User: The target is a retroviral-like aspartic protease from Candidatus Helarchaeota archaeon.

Target sequence: MASWVTFPLDIFKYQDHLVRDGEMKMGRIIKTITIKKDPASQGNEVAAVFDTGAERSYVKRSVLPLGVHCIPIVSFTSGLGGARREIREVCPLNGEIQGLPFNINAHPVEDIGIIDGEDIGVLVGATTMEQWDIKVHPKDQTLDLTGLRRREFIEL

Starting minibinder: MKQFVWFYKGEPYQLLYNPEFKTVSLIDLNTHKLLAKLSGVDEDEVEDPELVEKVIERALKLQ

In silico complex, binder last:
Amino acid sequence: MASWVTFPLDIFKYQDHLVRDGEMKMGRIIKTITIKKDPASQGNEVAAVFDTGAERSYVKRSVLPLGVHCIPIVSFTSGLGGARREIREVCPLNGEIQGLPFNINAHPVEDIGIIDGEDIGVLVGATTMEQWDIKVHPKDQTLDLTGLRRREFIEL
Amino acid sequence: MKQFVWFYKGEPYQLLYNPEFKTVSLIDLNTHKLLAKLSGVDEDEVEDPELVEKVIERALKLQ
């Protein structure tokens, strides 16, 4: 049997199930972002939830900018929204938050949900946030974009 | 930052190219993992189908 080494430690989730204090410890915040076909296009403004409890990112098909290509991938089963659905594509998107560009590899879905009265167009998951060094501060309901701003100016 | 999608041996990869630093990051679109980052890459090396294959091969050897 061949051994494998490439995938053993993709993402870890820590859960403190002894004490739970509302949603402050989940690391979830809603912000407006722009999603674009390319960096030069105007794109679409959408409500985005930044959710450290989700590994993958998702986009509602109806908010995809015209001309975005979705790429076939090895399918997987998503538990998004408590419903099992098979995902067969990923849409590489150009994103922008507060003037800062980043990229989102988002799986297209029909609907993500309504959170605090906002119809969510994009879910930004942990993999995207780690890749672009975007941090959620649940206590303040803010995003820390210091790391993203640094990547724009300094190549590590 | 310029983004490109290429299929290599039937699998989809994303290249994120930074022209200011001449760096490319190779991402596996099936797993979303960053596989490698290369320096000293010219823009035409990621835009030309014949050149980009060698860039992908170099990056995959670094895994």

Reply: All structures and binding changes discussed here come from prediction, not measurement.

User: Is the binder mutant with Glu11→Thr and His32→Glu better, worse or the same as the starting sequence for binding the target?

Reply: Better, by prediction, so it becomes the parent sequence. His32 rests against the target's Arg56, Asn105 and His107, hydrogen-bonding to the last. Glu32 keeps that bond and adds a salt bridge to Arg56 and a backbone hydrogen bond with target Gln131. The binder's Gln3 also gains a hydrogen bond to target Asn94, and its Leu29 reaches target Ile71. Position 11 makes no lasting contact either way, so the charge pairing is the likelier cause, though neither substitution is tested alone.

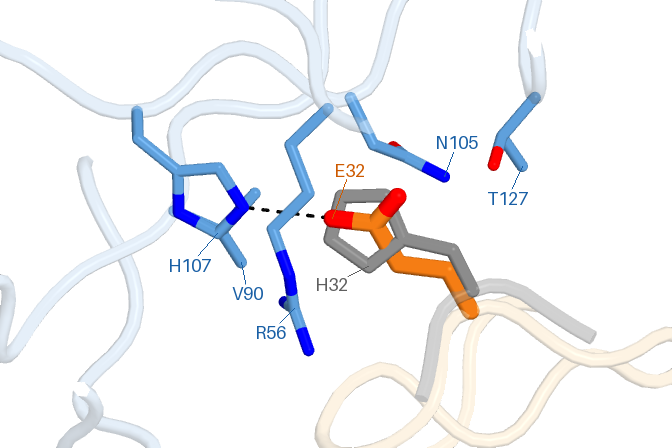
His32→Glu, with the old side chain in gray, the new one in orange, and target residues including Arg56 and His107 in blue. Dashes in these pictures mark polar contacts in a single prediction; the text counts only contacts that most of the models share.

User: How is binding affected by Gln3→Val with Leu29→Val?

Reply: Very negatively, the prediction says. In the parent sequence, Gln3 on the first strand touches the target's Pro92 and bonds to Asn94, while Leu29, in a loop, lies against Ile71, Val90 and Asn105. Valine cannot form that side-chain bond and has less reach than leucine. The mutant cannot be placed reliably on the target, so either loss could be responsible.

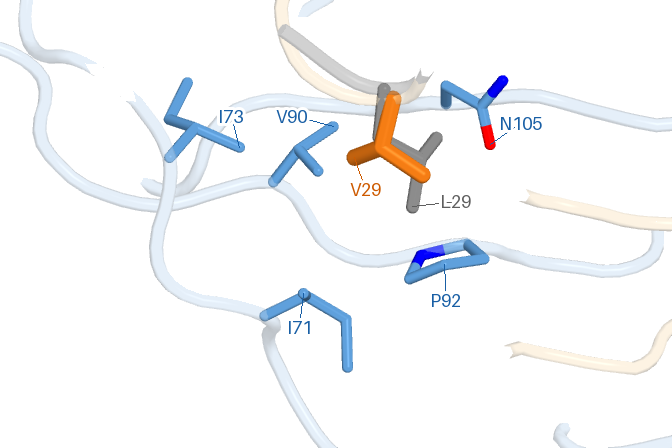
Leu29→Val, overlaid on the parent's pose, near target Ile71, Val90 and Asn105.

User: Would Val5→Ala with Phe21→Leu be considered an affinity-maturing change?

Reply: No, it erodes predicted affinity. The binder's loop residue Phe21 covers the target's Ile154, Glu155 and Leu156, whereas Leu21 finds no stable partner. Ala5 still meets target Ile71 and also touches target Trp4, but the binder's Pro12 loses Ile71. Thinner hydrophobic cover around Ile71 may contribute, though the two substitutions cannot be separated.

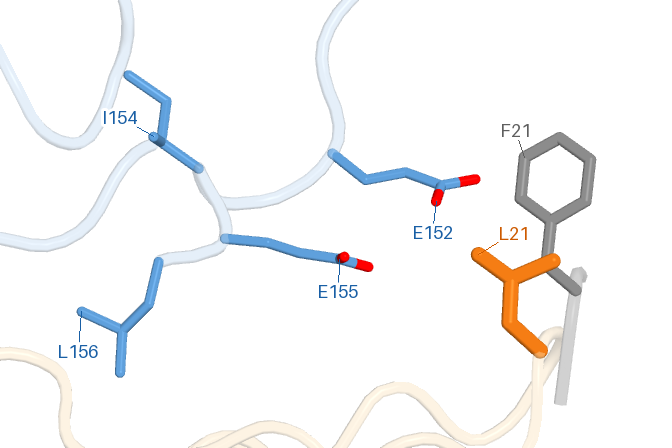
Phe21→Leu beside target Ile154, Glu155 and Leu156.

User: Is this a worse binder than the parent sequence after Phe21→Lys and Asn30→Val?

Reply: Yes, it is predicted to bind far worse. The binder's Asn30 sits against target Val74 and hydrogen-bonds to its backbone, which a valine side chain cannot do. Lysine also puts a charge where Phe21 meets a largely hydrophobic stretch. With no dependable model of the complex, these remain possible explanations.

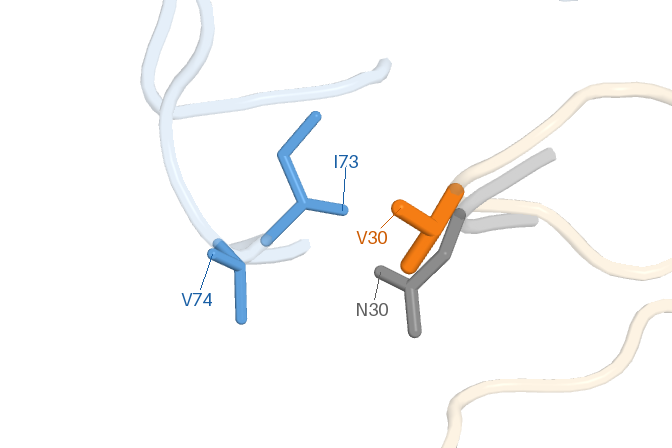
Asn30→Val next to target Ile73 and Val74.

User: Relative to the parent sequence, is the mutant with Gln3→Met and Asn30→Ser a tighter or a looser binder?

Reply: Looser, as modelled. Met3 keeps the contact with target Pro92 but drops the bond to Asn94. Ser30 leaves target Val74, instead touching Ile73 and making a backbone hydrogen bond with Arg56. The binder's Leu29 picks up Pro92, but its Glu32 loses the Arg56 salt bridge. The new contacts apparently do not repay those lost.

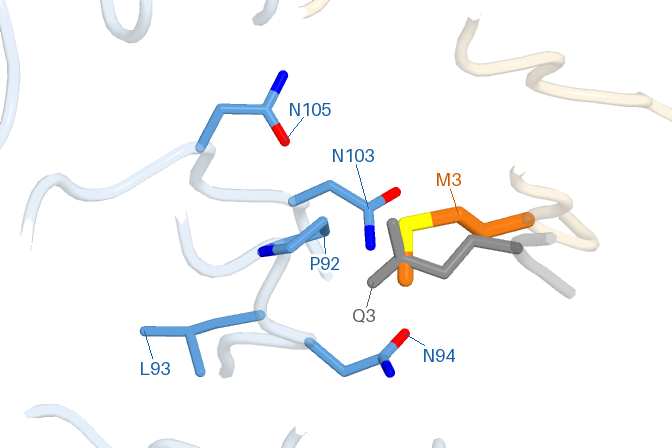
Gln3→Met near target Pro92 and Asn94.

User: Any binding penalty from Phe21→His with Asp44→Glu?

Reply: Essentially none is predicted, and no bonus either, so the parent sequence stays. His21 gives up phenylalanine's contacts with target residues 154 to 156, and the binder's Gln3 slips off Pro92. Position 44, in a binder helix, has no persistent target contact with either acid. This suggests that the Phe21 contacts are dispensable.

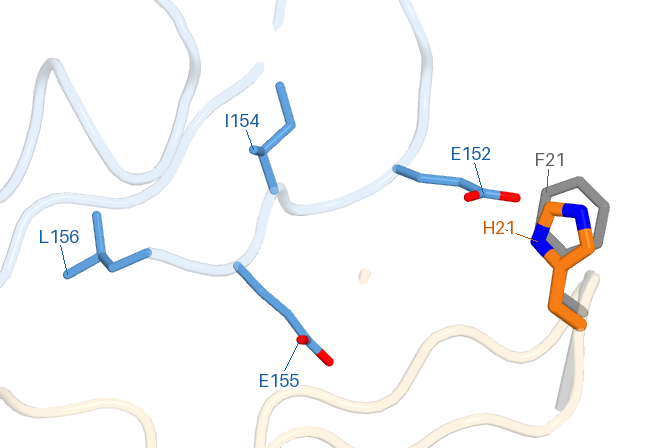
Phe21→His beside target Ile154, Glu155 and Leu156.

User: Is the mutant with Phe21→Met and Leu29→Phe better, worse or the same?

Reply: Much worse in the prediction, with no trustworthy binding arrangement. Methionine removes the ring facing target Ile154, but those contacts already look expendable. Suspicion therefore leans toward Phe29, whose rigid ring may not fit where leucine nestles among the target's Ile71, Val90 and Asn105.

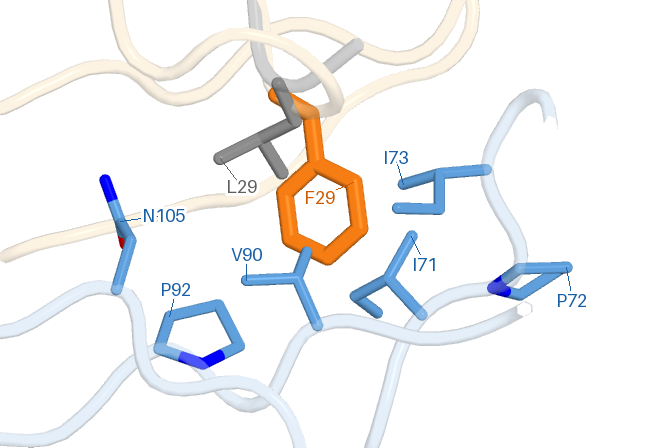
Leu29→Phe, superimposed on the parent's pose, among target Ile71, Val90 and Asn105.

User: What do Glu20→Gln and Glu32→Lys do to binding?

Reply: They are expected to harm it severely, and the mutant has no convincing placement. The binder's Glu20 only grazes target Leu156, while Glu32 engages Arg56, His107 and Gln131. Lysine there would trade a salt bridge for a positive charge facing arginine, so repulsion is a reasonable inference.

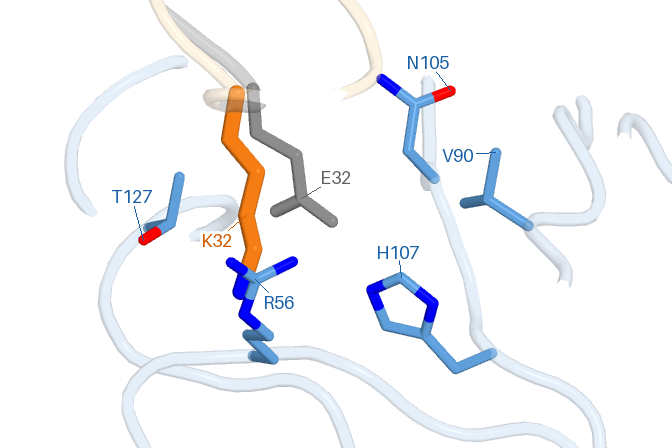
Glu32→Lys, laid onto the parent's pose, near target Arg56 and His107.

User: Would Leu29→Val with Lys37→Gln mature affinity?

Reply: No, predicted affinity falls sharply, and how the mutant would sit is unclear. Neutral glutamine cannot keep the salt bridge from the binder's Lys37, on the fourth strand, to target Glu155. Valine again shortens the side chain reaching toward target Ile71 and Val90. Both Val29 mutants fare badly, although each carries a second substitution.

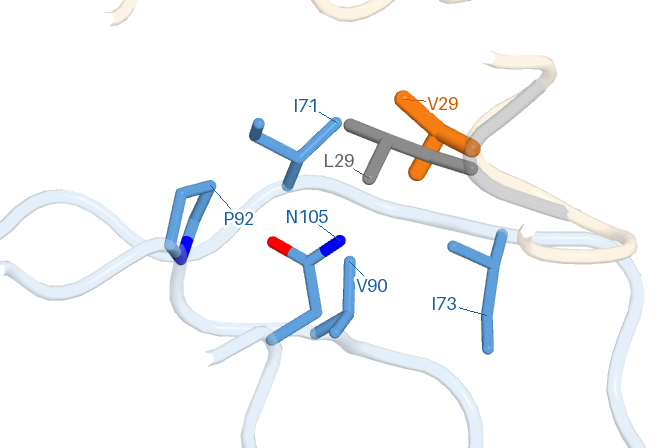
Leu29→Val near target Ile71, Val90 and Asn105.

User: Does the binder do worse than the parent sequence after Pro12→Met and Asn18→His?

Reply: Yes, its computed binding is far worse. Both positions lie on the second strand. Met12 still touches target Ile71, while His18 exchanges asparagine's hydrogen bond to Glu155 for contact with Trp132. The binder shifts: its Gln3 and Leu16 reach target Asn103, but its Phe7 leaves Ile71 and Pro72, and its Phe21 leaves Glu155. The larger side chains may push it off a useful hydrophobic patch.

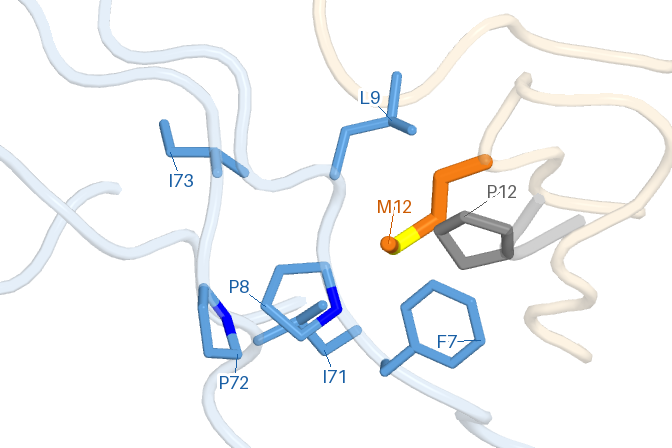
Pro12→Met near target Ile71, Pro72 and Ile73.

User: Is the mutant with Gln14→Lys and Lys37→Tyr a tighter or a looser binder?

Reply: Far looser, according to the prediction. The binder's Gln14, on the second strand, hydrogen-bonds to target Asn105. Its amide can both donate and accept, whereas lysine only donates. Tyr37 also lacks the charge to pair with target Glu155. No reliable complex emerges to show which matters more.

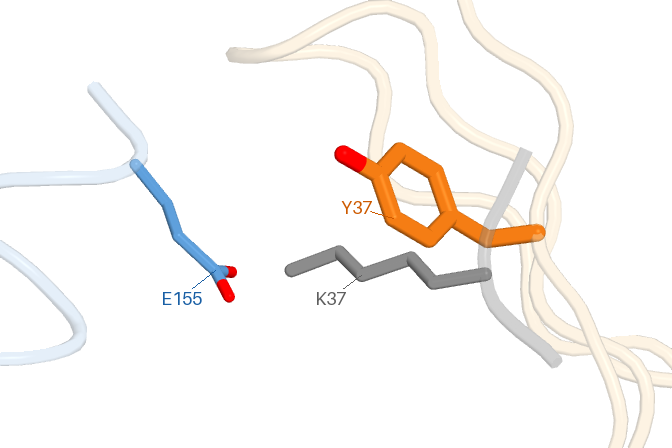
Lys37→Tyr, overlaid on the parent's pose, opposite target Glu155.

User: Is there a binding penalty from Glu20→Asp with Glu32→Lys?

Reply: Yes, a large predicted penalty, again without a credible placement. Asp20 preserves the charge at the binder's marginal contact with target Leu156. That milder substitution gives the same result as Gln20 did alongside Lys32, strengthening the case that lysine is poorly suited to facing target Arg56.

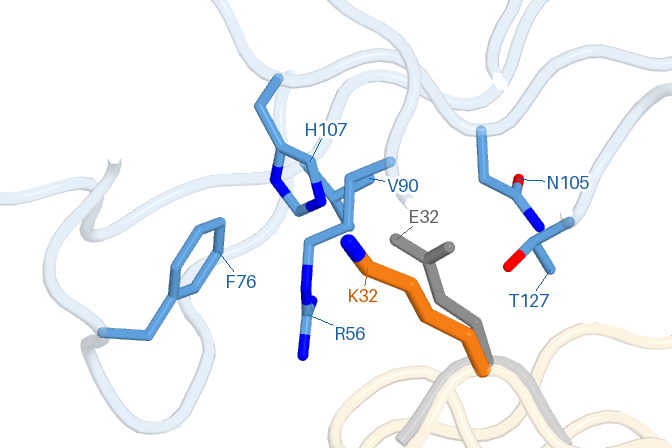
Glu32→Lys, set on the parent's pose, near target Arg56 and His107.

User: Is the mutant with Gln14→Trp and Glu32→Tyr better, worse or the same?

Reply: Far worse, as computed, and its position on the target is uncertain. Two polar binder residues give way to bulky aromatics. Trp14 may crowd target Asn105, glutamine's bonding partner, and Tyr32 cannot form the salt bridge to Arg56. Either could upset the fit.

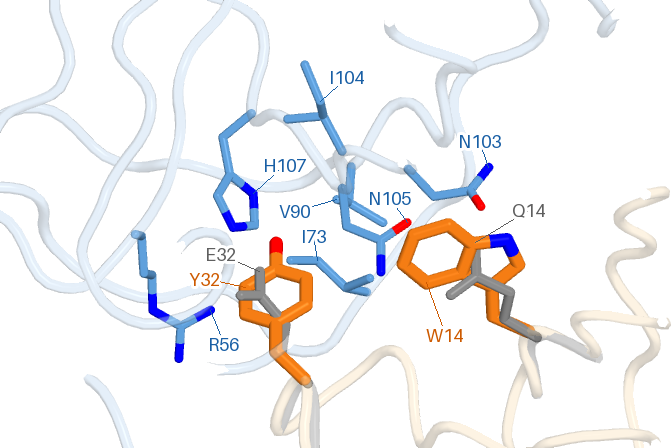
Gln14→Trp and Glu32→Tyr, superimposed on the parent's pose, around target Arg56, Asn105 and His107.

User: How does binding respond to Phe21→Asn with Asn30→Asp?

Reply: Very negatively, in the model. Asp30 keeps both the contact with target Val74 and the bond to its backbone. Asn21 loses target residues 154 to 156, and the binder's Gln3 detaches from Pro92 and Asn94. Since the His21 mutant tolerates most of those losses, the contacts do not explain so large a drop. A new charge beside a hydrophobic residue might be costly.

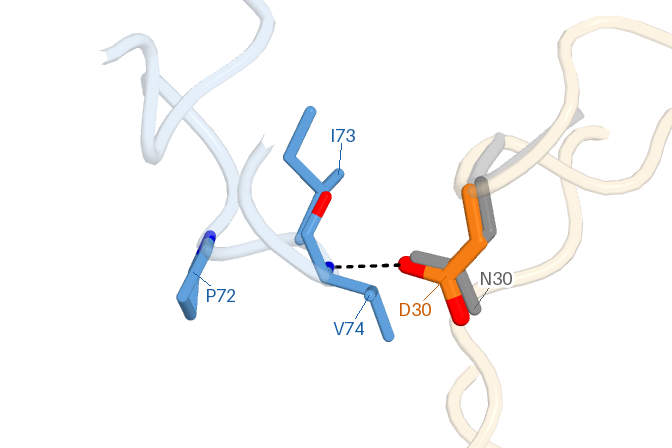
Asn30→Asp beside target Pro72, Ile73 and Val74.

User: Would Phe7→Glu with Gln14→His count as affinity-maturing?

Reply: No, it greatly erodes expected affinity, leaving no well-defined complex. The binder's Phe7, on the first strand, covers target Ile71 and Pro72, a nonpolar surface with little to offer glutamate. Histidine may also fail to reproduce Gln14's bond to target Asn105. The blame cannot be divided.

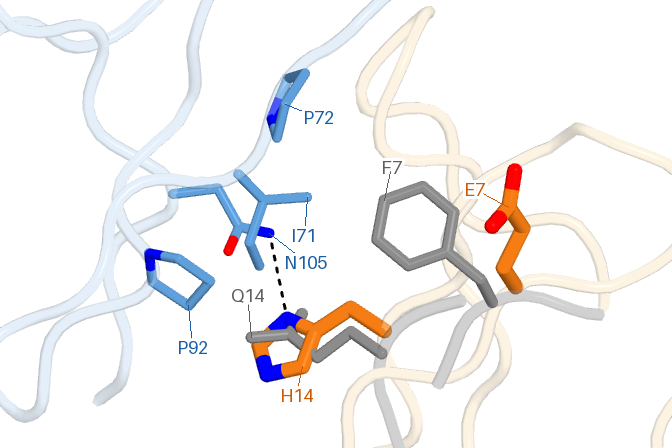
Phe7→Glu and Gln14→His near target Ile71, Pro72 and Asn105.

User: Is this a worse binder than the parent sequence after Gln3→Asn and Phe21→Tyr?

Reply: No, it is predicted to bind far better and becomes the parent sequence. The shorter Asn3 keeps target Pro92 but gives up Asn94. The binder's Met1 now makes backbone hydrogen bonds with Asn94 and Asn103, and its Leu16 meets Asn103. Tyr21 retains only target Ile154, and Glu32 loses its bond with Gln131. Closer seating of the binder's N-terminus may explain the gain, but neither substitution can be credited alone.

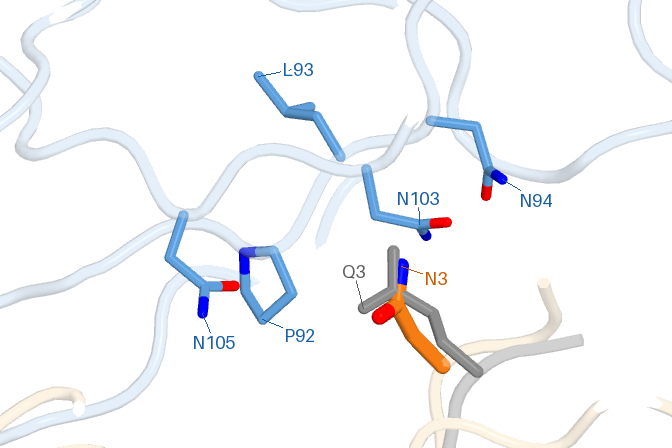
Gln3→Asn near target Pro92, Asn94 and Asn103.

User: Which design is best overall?

Reply: That mutant, which carries Gln3→Asn, Glu11→Thr, Phe21→Tyr and His32→Glu. It is predicted to bind far better than the starting sequence, with a confidently modelled interface.

Final sequence: MKNFVWFYKGTPYQLLYNPEYKTVSLIDLNTEKLLAKLSGVDEDEVEDPELVEKVIERALKLQ

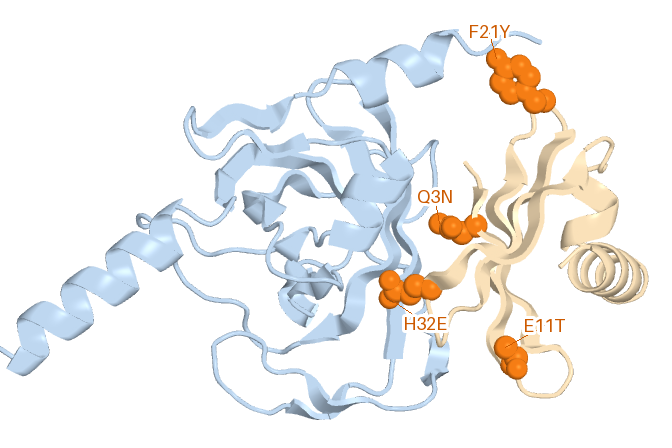
The final complex, with the target in pale blue, the binder in pale orange and the substituted side chains as orange spheres.

User: What does this target want from a binder?

Reply: The predictions favor hydrophobic cover over the target's Ile71, Pro72 and Val90, supplied by the binder's Val5, Phe7, Pro12 and Leu29. Around it they favor specific polar partners: Glu32 for target Arg56 and His107, Gln14 for Asn105, and Asn30 for the backbone of Val74. The best design also sets Asn3 against target Pro92, bonds Met1 to Asn94 and Asn103, and rests Tyr21 on Ile154. Aromatic side chains fare best at position 21, even without steady contact.

They disfavor lysine or tyrosine at binder position 32, valine or phenylalanine at 29, a charge at 7, and replacing Gln14, Asn30 or Lys37. Every mutant carries two substitutions, so each of these preferences is an inference.